Scientist: The target is bacterial tRNA(Phe) 7-((3-amino-3-carboxypropyl)-4-demethylwyosine(37)-N(4))-methyltransferase.

Target sequence: METFTKIKEFAENPDYYEGRQKSISNLKIGSIDKPIIDLIKRFLKLPYCFTIQSCYGHFVYKGQKNPNNTEPLPISKNIKTVEYRIAYLALCLQNSKSGKILFKRLSMLPQIDCKYIQFGCADWFWERQINSYTLQVEPERYSTKDRVFIDYKEALYIENIRNKFFKKMEDIIHNFSDHL

Starting minibinder: MTIDEILAELEKLVDNYESENEAAKEQAKKELEEIKGTAAEAKELAKKKGPKAANDLYDMFMMSSEKLRRQAR

Folding the sequences together gives this model.
Amino acid sequence: METFTKIKEFAENPDYYEGRQKSISNLKIGSIDKPIIDLIKRFLKLPYCFTIQSCYGHFVYKGQKNPNNTEPLPISKNIKTVEYRIAYLALCLQNSKSGKILFKRLSMLPQIDCKYIQFGCADWFWERQINSYTLQVEPERYSTKDRVFIDYKEALYIENIRNKFFKKMEDIIHNFSDHL
Amino acid sequence: MTIDEILAELEKLVDNYESENEAAKEQAKKELEEIKGTAAEAKELAKKKGPKAANDLYDMFMMSSEKLRRQAR
Repeated sequence: METFTKIKEFAENPDYYEGRQKSISNLKIGSIDKPIIDLIKRFLKLPYCFTIQSCYGHFVYKGQKNPNNTEPLPISKNIKTVEYRIAYLALCLQNSKSGKILFKRLSMLPQIDCKYIQFGCADWFWERQINSYTLQVEPERYSTKDRVFIDYKEALYIENIRNKFFKKMEDIIHNFSDHL
Repeated sequence: MTIDEILAELEKLVDNYESENEAAKEQAKKELEEIKGTAAEAKELAKKKGPKAANDLYDMFMMSSEKLRRQAR
């Protein structure tokens, strides 16, 4: 079962609104990484999408006391290898005109850095919810992995790309929110 | 997959969790125990009030399991 696969074509989803309502009613705000809570809420205001799972990305290093913290990587001569838990957003898009427009706008995110941002699917999300798409920040050489070991310099670079990734999502959603 | 099959997979992933950070290993163990607790609560509620009453807990179990699986692979 693949955690990241190539884009699948939209399929018919007669249960879209049932799936959306269930996802919204079961959403646990406390389980969402704080830096992306507002972004997730904005996605959920759009009737033609809903989020399935998300992660801000976590940079874990030897001696770190809280591997879930969302603070910037510290300046350090002693950090050599970072265990990077990838940043990602999995969301269901409605097979509709508006859902396809959002799909197209999200498909532009890899233009920030195509070596580090991928747009695709995941088998286990698709099995729970058809038309589920995944955007992730990860070195292309590891695109099917969810946790990777990278050097400190590359981790700093990925942290910068992750920040641009979520900022661009905010910009995309802001434009769609104005059309509600 | 059944709840028990998912838990068995997660136990293997957590047992094989390689990290130089001991807090990350302990976090994975703690998350697995929380997922086991959710599964037990769902089973108890379904037994007591029927399977539909436990739907929210089943969904929480599935989402937490998917997230741990993604973090431990």

Every structure and outcome here is a computed prediction, with nothing measured in a lab.

With the best design so far as the template, does the binder substitution E20->L raise, lower or preserve binding?

Colleague: It's predicted to preserve it. This loop position trades contact with target K62 for Y61, T81, V82, E83 and F149, adding a hydrogen bond from its backbone to E83. That partly nonpolar patch suits leucine, but hydrogen bonds lost by binder Q27 and R70 may offset the gain. The template stays.

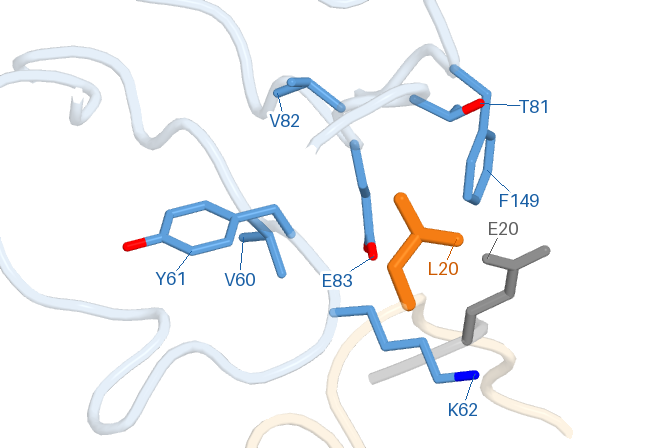
E20->L near target Y61, K62, E83 and F149, with the old side chain gray, the new one orange and target residues blue. In every panel, a dashed line is a polar contact in that particular model; the text goes by what most predictions agree on, which may be fewer bonds.

Scientist: Does the Y17->D + R70->V mutant outperform the template?

Colleague: No, it's predicted to underperform badly, with no reliable bound arrangement. Binder Y17 ordinarily hydrogen-bonds to target R85, while binder R70, in helix 3, forms a salt bridge with target D146 and reaches T3, Y88, W124 and Q136. Valine lacks that reach and charge, though either substitution could be responsible.

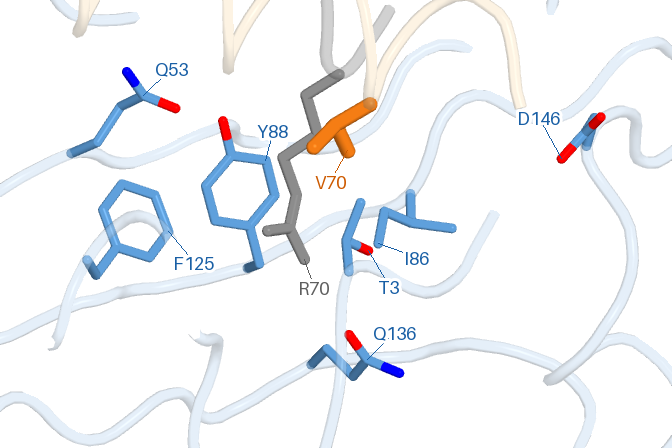
R70->V among target T3, Y88, Q136 and D146.

Scientist: How would you characterise the impact of Y17->W on the bound state?

Colleague: The modelled bound state is destabilised. Tryptophan still rests against target R147, but this loop position's hydrogen bond to target R85 disappears. That suggests tyrosine's hydroxyl offers something a larger ring cannot replace.

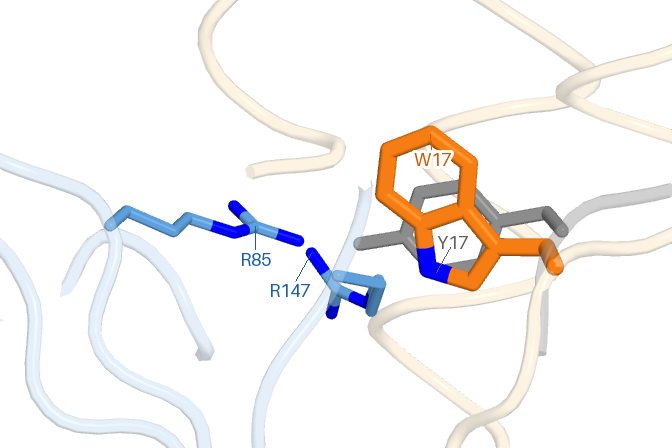
Y17->W beside target R85 and R147.

Scientist: Is A24->T + Q27->D an improvement over the template?

Colleague: No, it's a large predicted step backward. In the template, both helix 2 residues lean against target P67, and binder Q27 hydrogen-bonds to target N68 and R85. The mutant cannot be placed with confidence, so its contacts can't tell us which substitution matters.

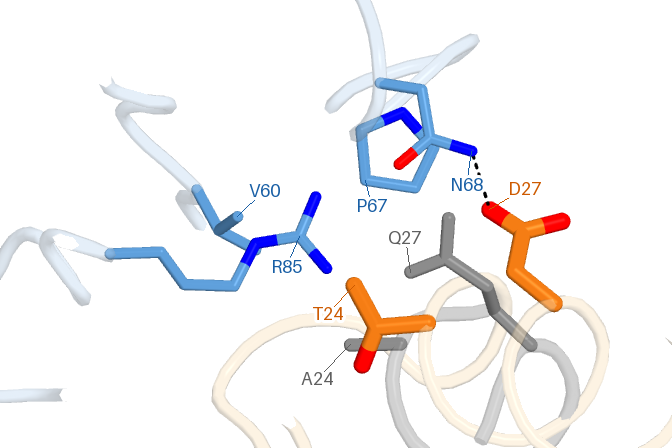
A24->T + Q27->D near target V60, P67, N68 and R85.

Scientist: Would Q27->D alone hurt how the binder sticks?

Colleague: No, the prediction shows no real effect. The shorter aspartate loses glutamine's hydrogen bonds and only grazes target P67 and N68, so those bonds seem dispensable. Suspicion for the previous result falls on A24->T, alone or in combination.

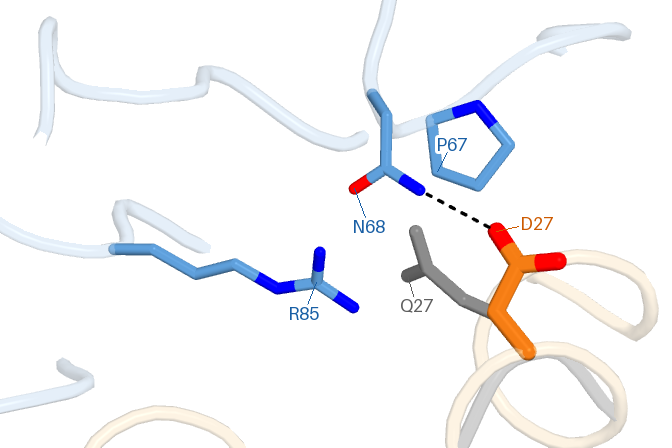
Q27->D beside target P67, N68 and R85.

Scientist: Does E22->D + Q27->D raise, lower or preserve binding?

Colleague: It's expected to preserve it. Binder position 22, in helix 2, makes no lasting target contact with either acidic side chain, and binder D27 retains a hydrogen bond to target N68. The starting design remains the template.

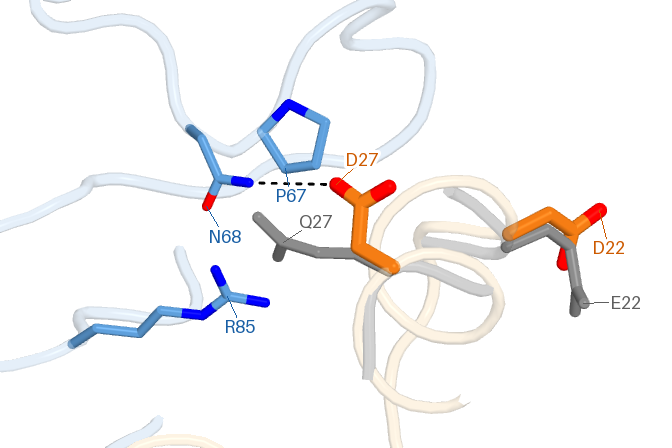
E22->D + Q27->D with target P67, N68 and R85.

Scientist: Does the N21->E mutant outperform the template?

Colleague: No, its predicted binding is far poorer, and its placement uncertain. Binder loop residue N21 nestles against target V60 and hydrogen-bonds to the backbone of target Y61 and Q64. Glutamate is longer and charged, and its side chain cannot donate hydrogen bonds, which probably spoils that fit.

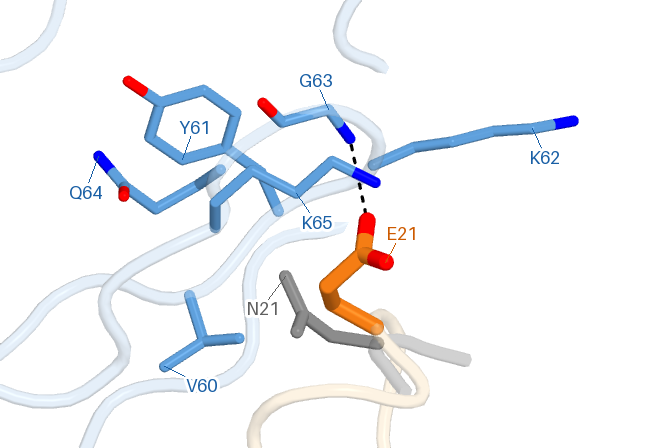
N21->E beside target V60, Y61 and Q64.

Scientist: What does M60->N + A72->V do to the bound state?

Colleague: It's predicted to stabilise it, and both helix 3 substitutions enter the template. Binder position 60 only brushes target K28 either way. Binder position 72 goes from skimming target R147 to hydrogen-bonding with it. The bond uses valine's backbone, so the helix end may simply sit better, but neither substitution is tested alone.

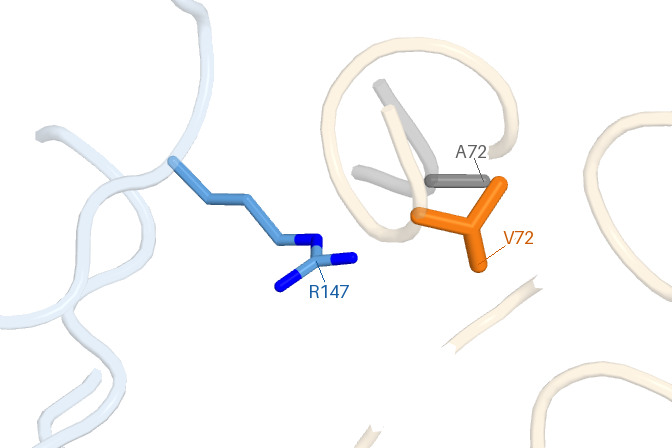
A72->V beside target R147.

Scientist: Is A24->T + Q27->D an improvement on this new template?

Colleague: No, predicted binding takes another big step backward. Binder position 27 is marginal before and after, while T24 keeps alanine's contact with target P67 and also meets target V60. Binder N21 loses its own contact with V60, so the branched threonine may be crowding the loop.

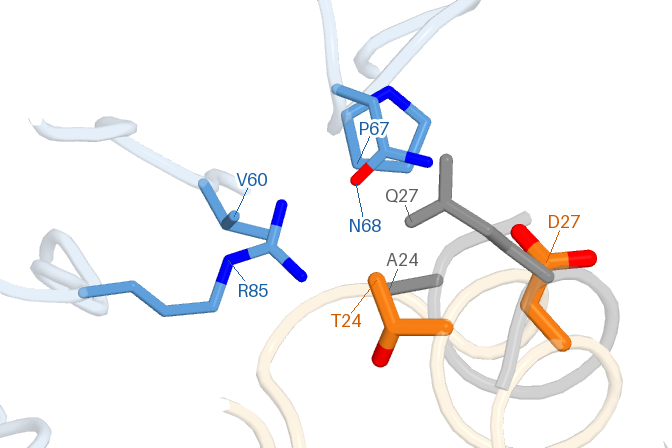
A24->T + Q27->D with target V60, P67, N68 and R85.

Scientist: Would E20->L hurt binding on this template?

Colleague: No, it's actually predicted to help, and it's carried forward. Leucine again leaves target K62 for the patch around Y61 and F149, with its backbone bonded to target E83. This time binder E18 and E31 also gain hydrogen bonds, to target R147 and N68 respectively. The same local contacts brought no benefit earlier, so their value seems to depend on the rest of the binder.

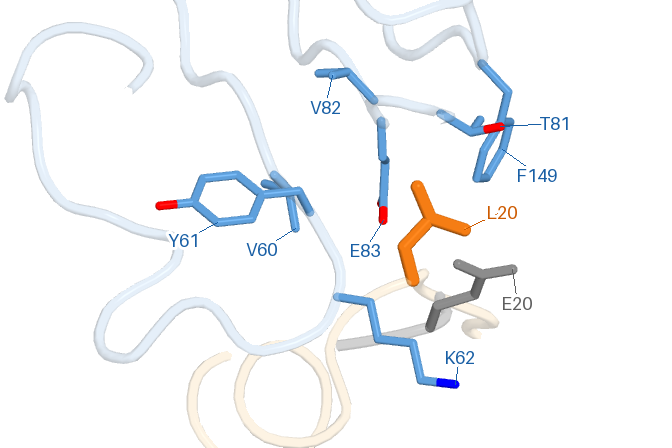
E20->L among target Y61, T81, V82, E83 and F149.

Scientist: Does M1->R + A23->E + Q27->D raise, lower or preserve binding?

Colleague: It raises predicted binding, so all three join the template. Binder E23, in helix 2, keeps alanine's contact with target P67 and adds a hydrogen bond to the backbone of target N66. Binder position 27 gives up its bonds to target N66 and N68, and position 1 has no stable contact either way. E23 is a plausible contributor, but its effect isn't isolated.

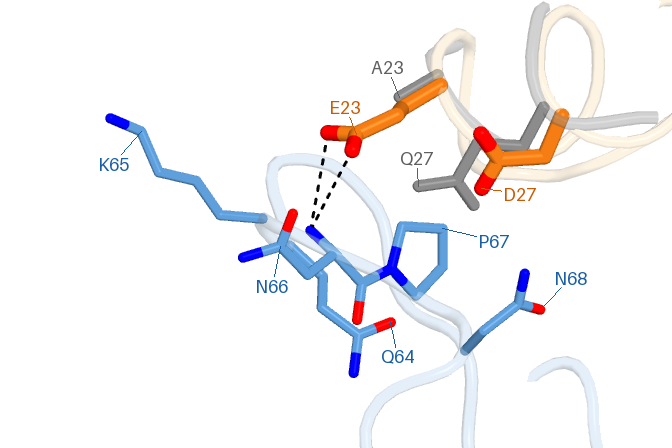
A23->E + Q27->D near target N66, P67 and N68.

Scientist: Does N21->D + R70->L outperform the template?

Colleague: No, it's computed to fall far short, without a dependable bound structure. Aspartate lacks the amide binder N21 offers the target's backbone, and leucine cannot keep binder R70's salt bridge to target D146. Either loss could explain it.

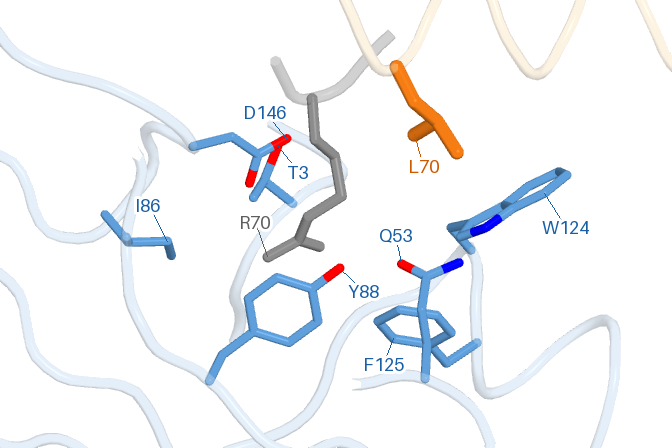
R70->L among target T3, Y88, W124 and D146.

Scientist: How does L20->D + N21->D + A24->T affect the bound state?

Colleague: It's strongly destabilised in the prediction. No trustworthy arrangement emerges, so I can only infer why. Charge replaces the leucine facing target Y61 and F149, binder position 21 loses its hydrogen-bond donor, and extra bulk arrives beside target P67. Their effects can't be separated.

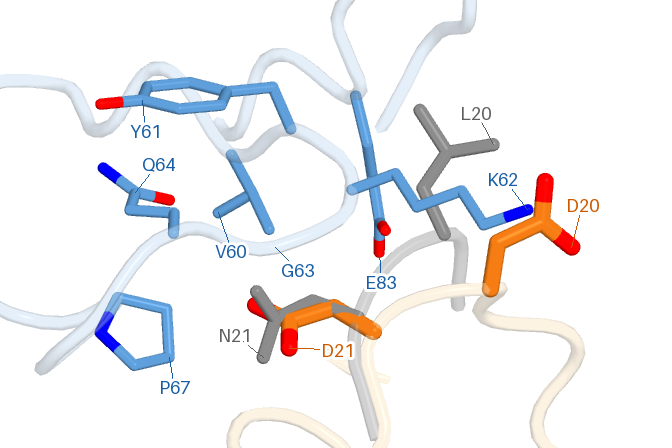
L20->D + N21->D, overlaid on the template's pose, near target V60, Y61, Q64 and E83.

Scientist: Is N21->H + D27->S + R73->Y an improvement?

Colleague: No, it's a major predicted setback. Binder H21 bonds to the backbone of target Q64 and K65 instead of Y61 and Q64, while binder E23 and A24 lose hold of target P67. Serine loses position 27's faint contacts. At the binder's tail, tyrosine touches target T3 and D146 but lacks arginine's hydrogen bonds and its salt bridge to D146. Both regions may contribute.

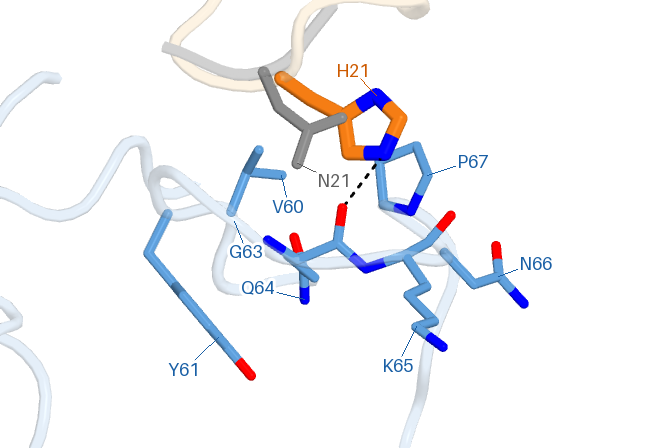
N21->H beside target Y61, Q64, K65 and P67.

Scientist: Would N21->M hurt how the binder sticks?

Colleague: Yes, it's predicted to hurt severely, leaving the binder's position unresolved. Methionine is uncharged, so charge alone can't explain the losses at this position. More likely, the backbone of target Y61 and Q64 calls for asparagine's short reach and hydrogen-bonding geometry.

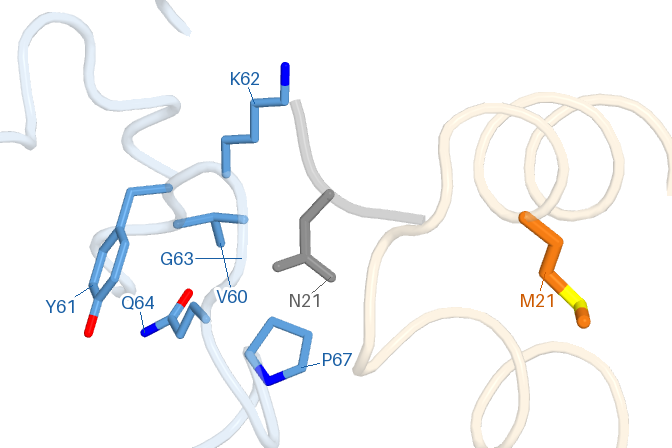
N21->M, overlaid on the template's pose, near target V60, Y61, Q64 and P67.

Scientist: Does E23->D raise, lower or preserve binding?

Colleague: It lowers predicted binding. Aspartate still touches target P67 but loses the hydrogen bond to the backbone of target N66. Since the charge is unchanged, glutamate's extra length is probably what counts.

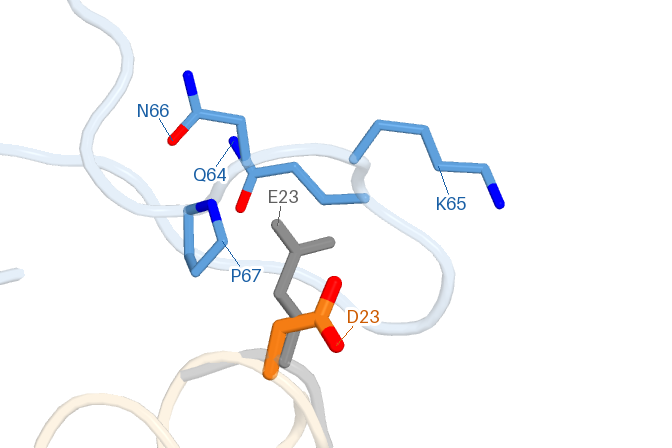
E23->D beside target N66 and P67.

Scientist: Does the E66->F mutant outperform the template?

Colleague: No, it's expected to underperform. Binder E66, in helix 3, lies against target W124, and phenylalanine adds target T3, Y88, A122 and F125. However, binder M63 loses contact with target I52 and W124, so the ring may gain its place at a neighbour's expense. The template stays.

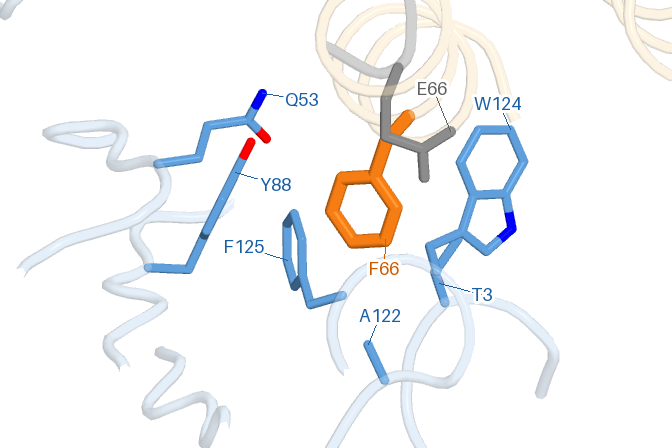
E66->F among target T3, Y88, A122, W124 and F125.

Scientist: Which design comes out best overall?

Colleague: The one carrying M1->R + E20->L + A23->E + Q27->D + M60->N + A72->V. Its predicted binding is far better than the starting design's, and its interface is modelled with confidence.

Final sequence: RTIDEILAELEKLVDNYESLNEEAKEDAKKELEEIKGTAAEAKELAKKKGPKAANDLYDNFMMSSEKLRRQVR

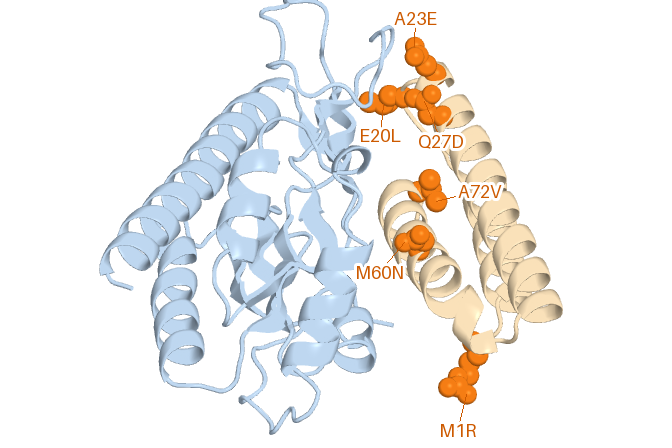
The final complex, with the target pale blue, the binder pale orange and side chains that differ from the start as orange spheres.

Scientist: So what does this target want from a binder?

Colleague: The predictions favor a closely fitted loop leading into helix 2. On the binder, that means tyrosine at 17, leucine at 20 against target Y61 and F149, and especially asparagine at 21 to bond with the target's backbone. Beside target P67, they favor glutamate's reach at binder position 23 and apparently a small alanine at 24. Binder positions 22 and 27 tolerate aspartate.

Along helix 3 and the tail, the favored design pairs binder D59 with target K22 and R128, sets nonpolar M62 and M63 against target W124, and offers R70 and R73 to target D146. The binder's backbone also bonds to target R147. This evidence is less direct, since those arginines change only alongside other substitutions, and positions 59, 62 and 63 are never varied.

The predictions argue against replacing binder N21, shortening E23, or placing tryptophan at 17 or phenylalanine at 66. They also suggest caution with threonine at 24 and with removing either of those arginines. Added contacts appear most useful when the neighbouring fit survives.